# A nanobody against a LysR family regulator

The target, from a LysR family transcriptional regulator of Bacteroidota: MFDFRLKVFDTVAKRLNFTKAANELNITQPAVTKHIKEIELNFNIKLFERNGTKIKLTKAGEILLKYTEEILVMSQMC

The starting nanobody: QVQLQESGGGLVQAGGSLRLSCTYSGQSSSISDMGWFRQAPGKERETVATIFFFFNFPQYADAVKGRFTISRDNAKDTVYLEMNSLKPEDTAVYYCASLSRGSSGRLTPNWGQGTQVTVSS

Predicted starting complex, target first:
């Protein structure tokens, strides 16, 4: 199950800042980066790209973000 | 409205195989993921497998990894659960489910009526 890695992605996508996401999740920034790269390798996609000094979602990242809540809810339905 | 219909359940000997089908219809064009769930007598319903349609990404409960395969045939509006090496502990009612997002943004589950799988020793 991806549940924590998708939660990490959701947080980075909403903050658009790896350091702020790490602080919110109470983990290290290298751990955030690792989790994002694991998703990217598993799906063979890029989720973020640079926009100057900022980051933004790729098109694939936008698609994954749109469905991340559904994937997490589906996996835990009882 | 989304309608889900399971089929393919039945009685099978331990070590045997079954393929369950879940056909979705109605306002189903917005479905992006589906899951199979099961409920054995006296137990709570549990997740068996899920699939995210856009990336064709399956996930499995540990108890079924390597034995069950979830797949999708988009042309037939159908999700399958291929169950191999069945054990008596797999005996349960199997349900498929999807999620709908209403105008309020709330995710609401849609459940099928279930199909019985019985694995005899």
């Amino acid at each position: 199950m991806f549940d924590f890695r998708l939660k990490v992605f959701d947080t980075v996508a909403k903050r658009l800042n790896f350091t702020k996401a790490a602080n919110e999740l109470n983990i290290t920034q290298p751990a955030v980066t690792k989790h994002i790269k694991e998703i990217e390798l598993n799906f063979n996609i890029k989720l973020f790209e640079r926009n100057g000094t900022k980051i933004k979602l790729t098109k694939a990242g936008e698609i994954l973000l749109k469905y991340t809540e559904e994937i997490l809810v589906m996996s835990q339905m009882c | 409205q989304v309608q889900l219909q399971e089929s393919g359940g039945g009685l099978v000997q331990a070590g045997g195989s079954l393929r369950l089908s879940c056909t979705y219809s109605g306002q189903s064009s917005s479905i992006s993921d589906m899951g199979w769930f099961r409920q054995a007598p006296g137990k709570e319903r549990e997740t068996v497998a899920t699939i995210f349609f856009f990336f064709n990404f399956p996930q499995y409960a540990d108890a079924v990894k390597g034995r069950f395969t979830i797949s999708r045939d988009n042309a037939k509006d159908t999700v399958y659960l291929e169950m191999n090496s069945l054990k008596p502990e797999d005996t349960a009612v199997y349900y498929c489910a999807s999620l709908s997002r209403g105008s309020s943004g709330r995710l609401t589950p849609n459940w099928g009526q279930g199909t019985q799988v019985t694995v005899s020793s």

The site is mostly helical. The target presents a hydrophobic patch (Phe43, Ile45, Ile63, Leu64), then Tyr67, the acidic pair Glu69 and Glu70, and a nonpolar stretch (Ile71, Val73, Met74, Met77). The binder's CDR2 covers the patch, CDR1 sits by Glu70, and CDR3 runs from the acidic pair to the methionines. Numbering is sequential along each chain, rather than by an antibody scheme.

However plausible, the structures and binding effects here are predictions, not measurements. Each round is compared with the working design, the best so far.

## Round 1: leucine 99 to isoleucine

The predicted effect of this CDR3 swap is positive. Both isomers pack against target Glu70, Val73, Met74 and Met77, so the local contacts do not explain the gain. Nearby, binder Asp33 no longer lies close to the like-charged Glu70, which may help, although binder Ser32 loses its hydrogen bond to that glutamate. Ile99 enters the working design.

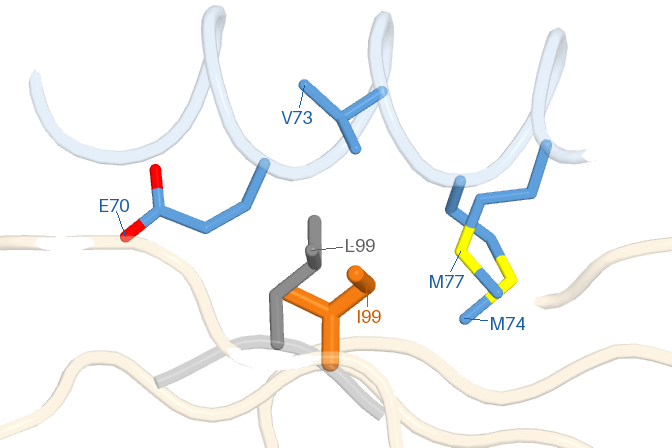
Leucine 99 (gray) to isoleucine (orange), with target Glu70, Val73, Met74 and Met77 in blue. Dashes in these pictures mark polar contacts in a single prediction; the discussion ignores those that don't recur across predictions.

## Round 2: aspartate 33 to serine

Computed binding goes up sharply. In CDR1, Asp33 lay against target Glu70, Ile71 and Met74, whereas serine packs against Tyr67 and Glu70 and hydrogen-bonds to the latter. The binder shifts, its Ser32 regaining the bond to Glu70 and its Thr50 backbone bonding to Tyr67. A small, neutral hydrogen-bond donor probably suits this acidic spot better than another carboxylate. Ser33 is kept.

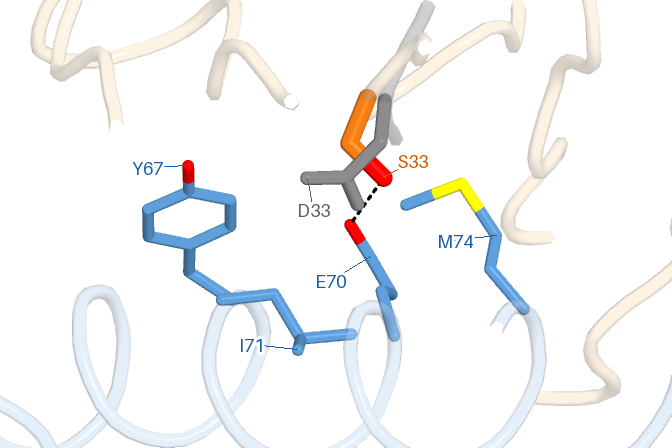
Aspartate 33 to serine, with target Tyr67, Glu70, Ile71 and Met74.

## Round 3: threonine 50 to glutamate

This swap brings a large predicted loss. Thr50, in CDR2, hydrogen-bonds to target Tyr67 and touches Met74. Glutamate retains only the methionine contact, and binder Phe52 and Phe54 leave target Ile63. The longer, charged side chain seems a poor fit for this close approach. Threonine stays.

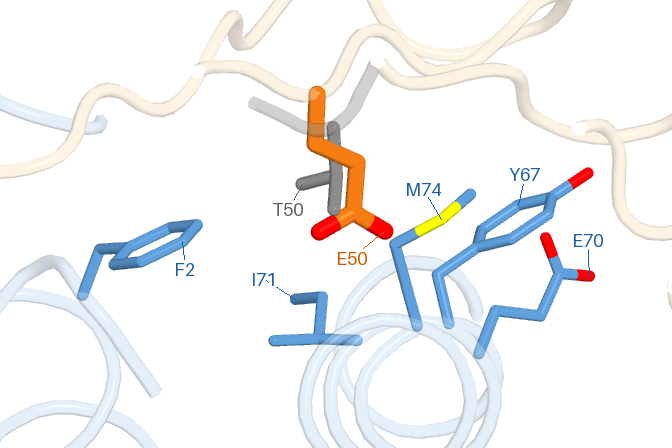
Threonine 50 to glutamate, with target Phe2, Tyr67, Glu70, Ile71 and Met74.

## Round 4: phenylalanine 52 to proline

The modelled interface deteriorates markedly. Phe52, in CDR2, spans target Ile63 and Tyr67, but proline reaches only Tyr67. Binder Phe54 also loses Ile63, and binder Phe57 stops packing against Tyr67. Proline offers less surface and constrains the backbone, either of which could unsettle this aromatic cluster. The swap is dropped.

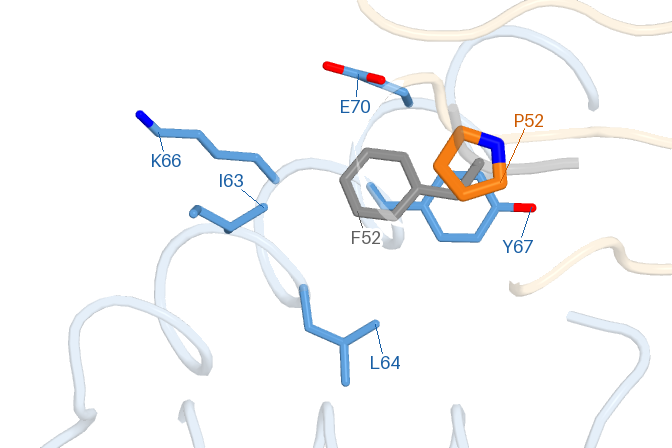
Phenylalanine 52 to proline, with target Ile63, Leu64, Lys66, Tyr67 and Glu70.

## Round 5: threonine 50 to tyrosine, proline 109 to valine

Together these are expected to reduce affinity greatly. Tyr50 rests on target Ile71 and Met74 but lacks threonine's hydrogen bonding to Tyr67. In CDR3, Val109 touches target Met77 as proline did. The changed contacts suggest position 50, echoing the glutamate result, but neither swap is isolated. Both are discarded.

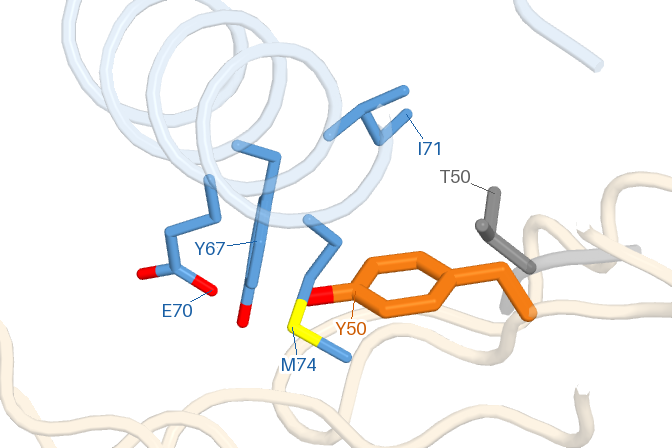
Threonine 50 to tyrosine, with target Tyr67, Glu70, Ile71 and Met74.

## Round 6: phenylalanine 52 to tyrosine

Computed binding goes down steeply. The pose shifts, with the ring moving from target Ile63 and Tyr67 to Ile71 and Met74, and binder Ser33 and Thr50 each give up a contact with Tyr67. The original niche may have no room or partner for a hydroxyl. Like proline, tyrosine forfeits Ile63, and Phe52 remains.

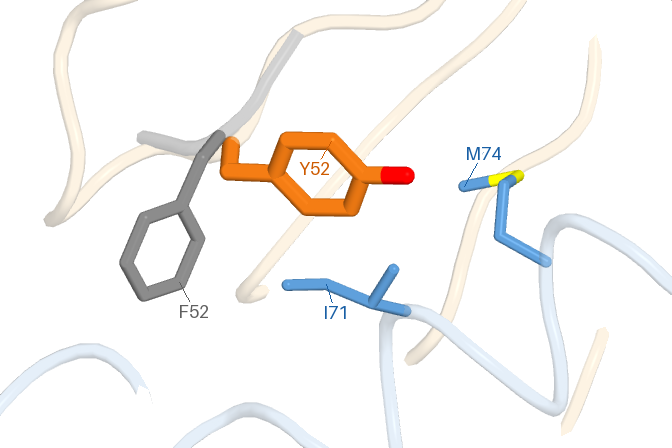
Phenylalanine 52 to tyrosine, with the old binder laid onto the new pose beside target Ile71 and Met74.

## Round 7: arginine 101 to methionine

The predicted effect is strongly negative. Arg101, in CDR3, lies along target Lys66 and forms salt bridges with Glu69 and Glu70. Methionine preserves the packing but cannot pair with the acids, which suggests that the charge matters. The working design keeps arginine.

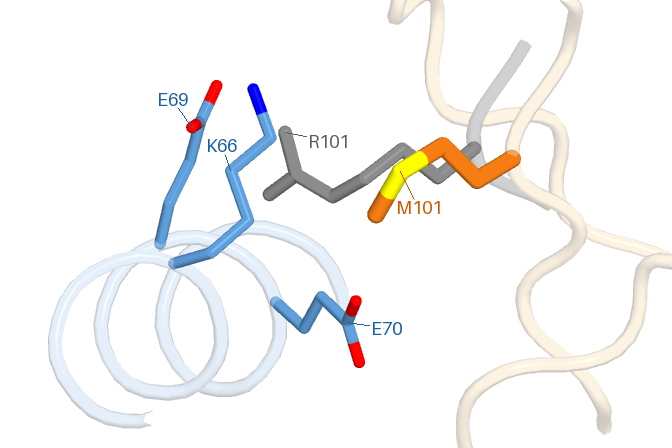
Arginine 101 to methionine, with target Lys66, Glu69 and Glu70.

## Round 8: phenylalanine 57 to tryptophan

A large predicted loss follows. Phe57, in CDR2, nestles among target Asp3, Leu6, Ile39, Phe43, Leu64 and Tyr67, its backbone hydrogen-bonded to Tyr67. Tryptophan holds the hydrophobic partners but loses Asp3 and Tyr67, while binder Ser33 loses its bond to Glu70. The double ring is probably too bulky to sit the same way, and it is not adopted.

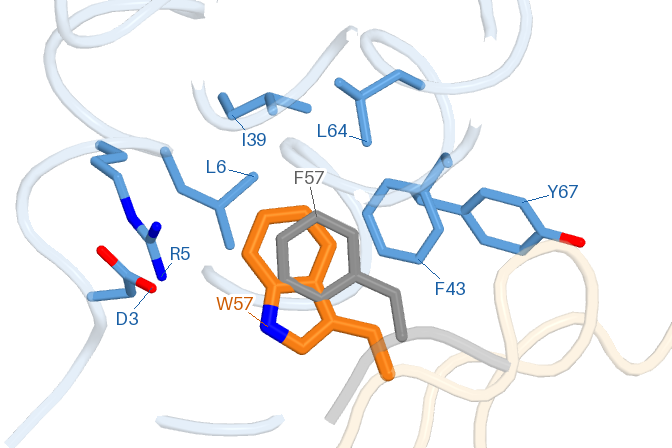
Phenylalanine 57 to tryptophan, with target Asp3, Arg5, Leu6, Ile39, Phe43, Leu64 and Tyr67.

## Round 9: isoleucine 51 to aspartate

This swap is expected to reduce affinity substantially. Ile51 only grazes target Tyr67 and aspartate makes no lasting contact, so direct interactions explain little. Yet binder Phe57 loses packing against Tyr67, and binder Gln59 loses target Phe2 and Ile71. Isoleucine may brace CDR2 from within, and it stays.

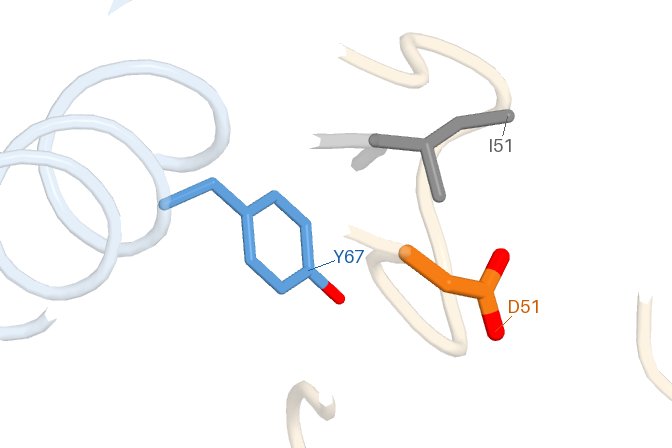
Isoleucine 51 to aspartate, with target Tyr67.

## Round 10: phenylalanine 57 to tyrosine, alanine 97 to methionine

The modelled interface improves. Tyr57 gives up target Asp3 and Ile39 but keeps Leu6, Phe43, Leu64 and Tyr67, including the backbone hydrogen bond. In CDR3, Met97 reaches target Met74, where alanine had no stable contact. The added nonpolar packing is a plausible benefit, but the credit cannot be divided between the swaps. Both join the working design.

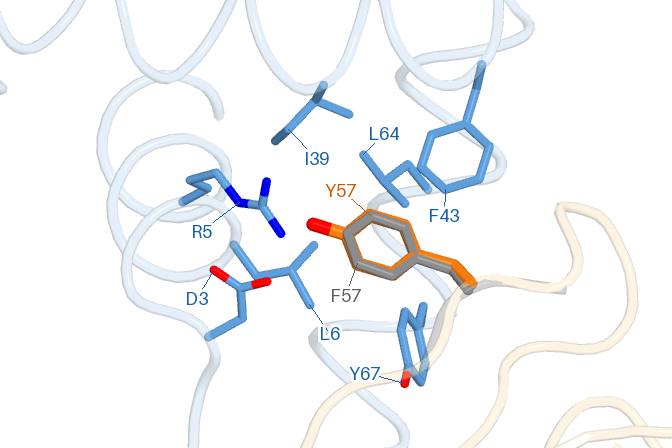
Phenylalanine 57 to tyrosine, with target Asp3, Arg5, Leu6, Ile39, Phe43, Leu64 and Tyr67.

## Round 11: isoleucine 51 to glutamine, proline 58 to threonine

Computed binding goes down considerably. Both original residues brush target Tyr67, and neither replacement holds a contact. Binder Ser33 loses its packing against Tyr67, and binder Thr50 loses a hydrogen bond to it. A change in CDR2's shape is conceivable, from either swap or both. Neither is kept.

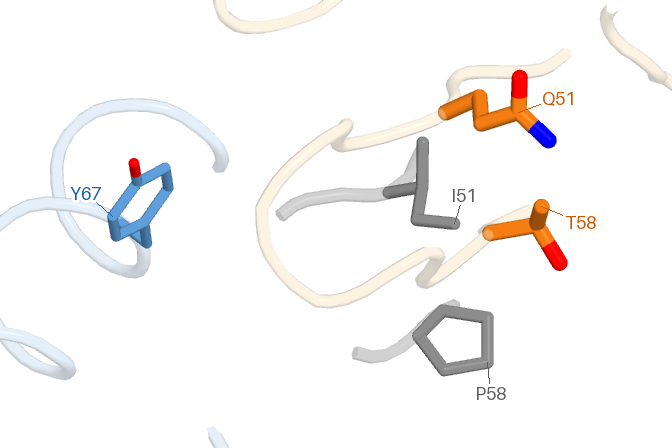
Isoleucine 51 to glutamine and proline 58 to threonine, with target Tyr67.

## Round 12: glycine 35 to lysine, phenylalanine 55 to asparagine

The predicted loss is large, and no reliable binding mode emerges. Gly35, in CDR1, just skims target Met74, while Phe55, in CDR2, covers Phe43, Ile45, Ala60, Ile63 and Leu64. Lysine might crowd the first spot, and asparagine is small and polar for the second, but their effects cannot be separated. The pair is set aside.

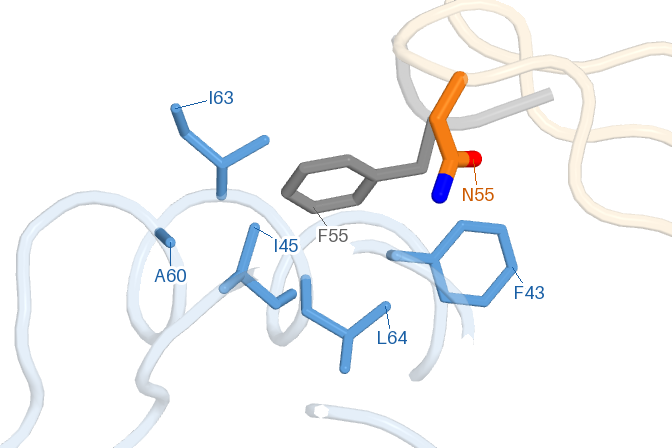
Phenylalanine 55 to asparagine, with the variant laid onto the earlier pose beside target Phe43, Ile45, Ala60, Ile63 and Leu64.

## Round 13: leucine 107 to phenylalanine

The modelled interface deteriorates severely, leaving the binder's placement uncertain. Leu107, in CDR3, fits against target Glu69, Glu70 and Val73. A rigid ring may not fit this helix surface, though there are no dependable new contacts to confirm that. Leucine is retained.

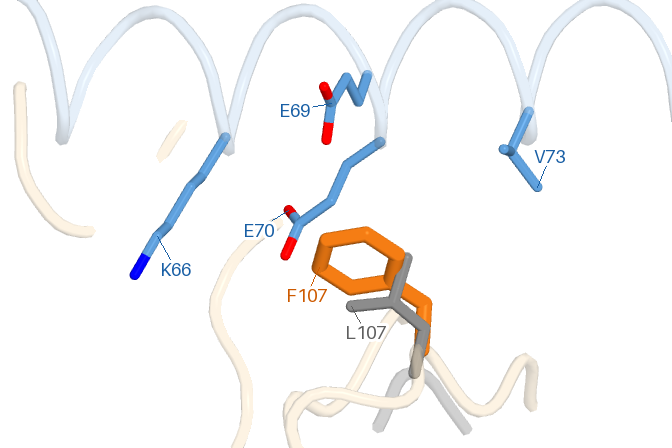
Leucine 107 to phenylalanine, with target Lys66, Glu69, Glu70 and Val73.

## Round 14: arginine 101 to asparagine

Here the predicted effect is heavily negative. Arginine bridges to target Glu69 and Glu70 and hydrogen-bonds to the backbone of Lys66, whereas asparagine hardly reaches Lys66 or Glu70. With both a polar and a nonpolar neutral replacement faring poorly, the site appears to favor a long cation. Arg101 remains.

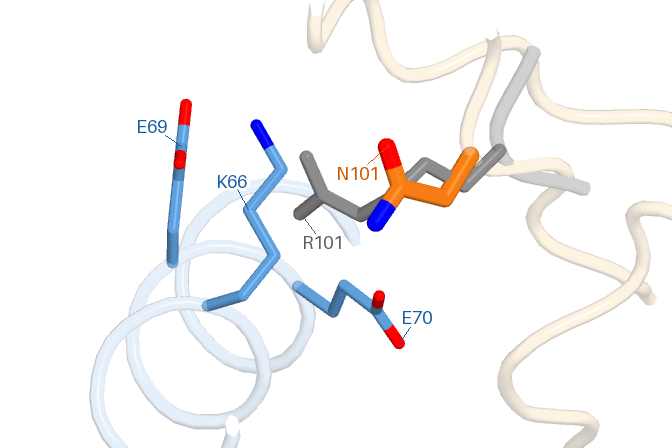
Arginine 101 to asparagine, with target Lys66, Glu69 and Glu70.

## Round 15: serine 32 to alanine

Computed binding goes down sharply, and the complex has no trustworthy arrangement. Alanine lacks the hydroxyl with which Ser32 can hydrogen-bond to target Glu70. That bond may help seat CDR1, although round 1 gave a predicted gain despite losing it, so it may not be the whole explanation. Serine stays.

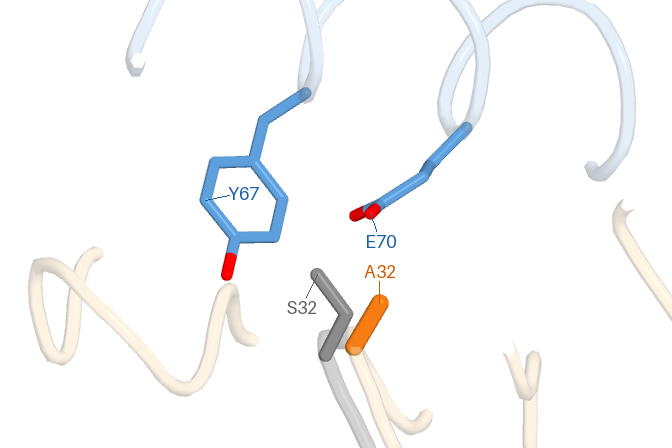
Serine 32 to alanine, with target Tyr67 and Glu70.

## Round 16: tyrosine 57 to arginine

The swap is expected to reduce affinity greatly. Tyrosine packs among target Leu6, Phe43, Leu64 and Tyr67, while arginine makes only a glancing contact with Tyr67. This largely hydrophobic pocket probably disfavors a charge and, given the tryptophan result, prefers a single aromatic ring. Tyr57 is retained.

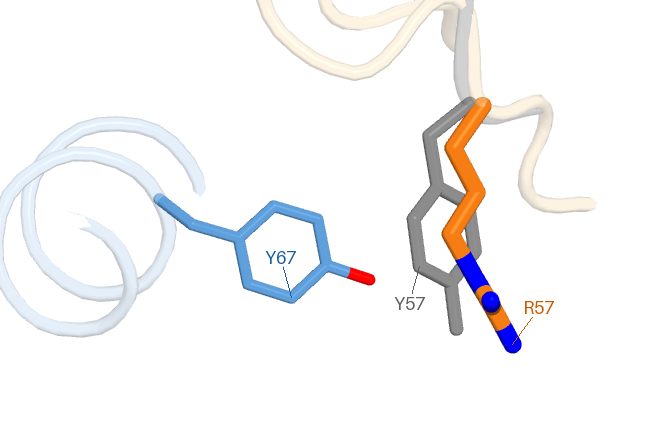
Tyrosine 57 to arginine, with the old binder laid onto the new pose beside target Tyr67.

## Round 17: serine 33 to asparagine, isoleucine 51 to valine

The pair produces a large predicted loss. Asn33 still hydrogen-bonds to target Glu70 but packs against Met74 instead of Tyr67, much as the similarly sized aspartate did. Val51 loses isoleucine's slight touch on Tyr67, and binder Thr50 loses a hydrogen bond there. Either swap could be responsible, and neither is carried forward.

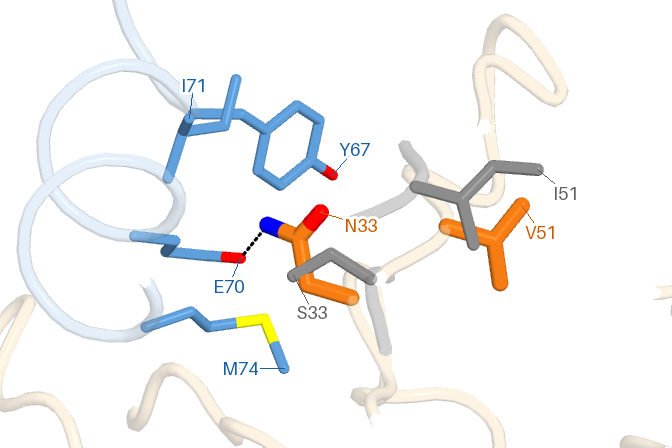
Serine 33 to asparagine and isoleucine 51 to valine, with target Tyr67, Glu70, Ile71 and Met74.

## Round 18: proline 58 to arginine, leucine 107 to tyrosine

The predicted effect is strongly negative, with no dependable pose. Pro58 lightly touched target Tyr67, and Leu107 packed against Glu69, Glu70 and Val73. The result agrees with the earlier aromatic swap at 107, but losing proline's rigidity may also contribute. The working design is unchanged.

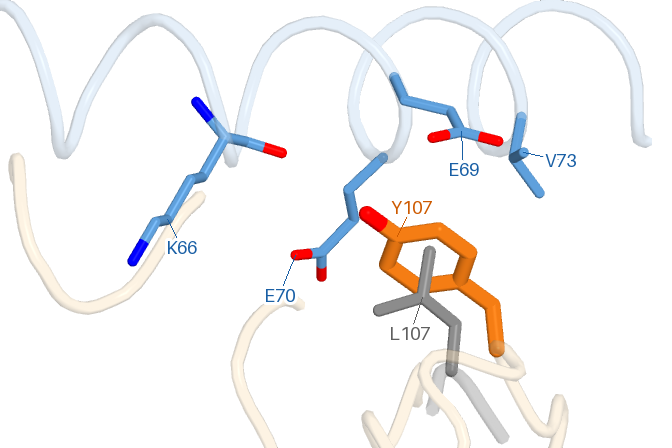
Leucine 107 to tyrosine, with target Lys66, Glu69, Glu70 and Val73.

## The resulting design

The best design overall is that of round 10: QVQLQESGGGLVQAGGSLRLSCTYSGQSSSISSMGWFRQAPGKERETVATIFFFFNYPQYADAVKGRFTISRDNAKDTVYLEMNSLKPEDTAVYYCMSISRGSSGRLTPNWGQGTQVTVSS

It differs from the start by Ser33, Tyr57, Met97 and Ile99. Its predicted binding is far better, and its interface is modelled with confidence.

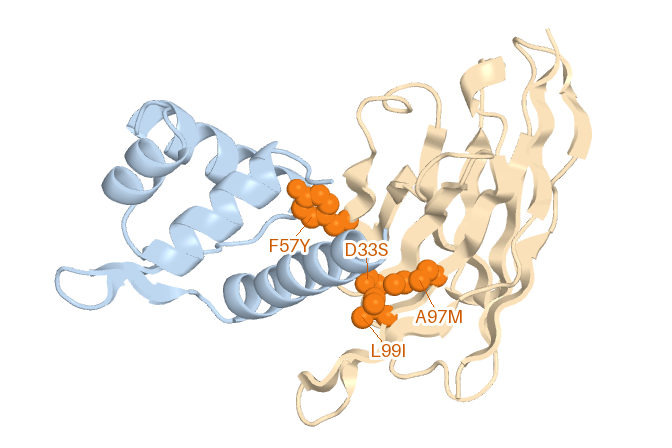
The final complex, with the target pale blue, the binder pale orange and side chains changed from the start as orange spheres.

## What this target wants from a binder

The predictions favor single aromatic rings over the target's hydrophobic patch and Tyr67: phenylalanine at binder positions 52, 54 and 55, and tyrosine or phenylalanine at 57. Compact Thr50 supplies hydrogen bonding to Tyr67. At target Glu69 and Glu70, they favor small hydroxyl donors at binder positions 32 and 33 and arginine at 101.

Along target Val73, Met74 and Met77, the favored design places the nonpolar Met97, Ile99, Leu107, Pro109 and Trp111, supported by framework Phe37. Binder Ile51 and Pro58 seem worth preserving despite their scant contact, although Pro58 is only changed alongside other swaps.

On the binder, the predictions argue against an acid at 33 or 51, larger side chains at 50, proline or tyrosine at 52, tryptophan or arginine at 57, neutral residues at 101 and aromatic rings at 107.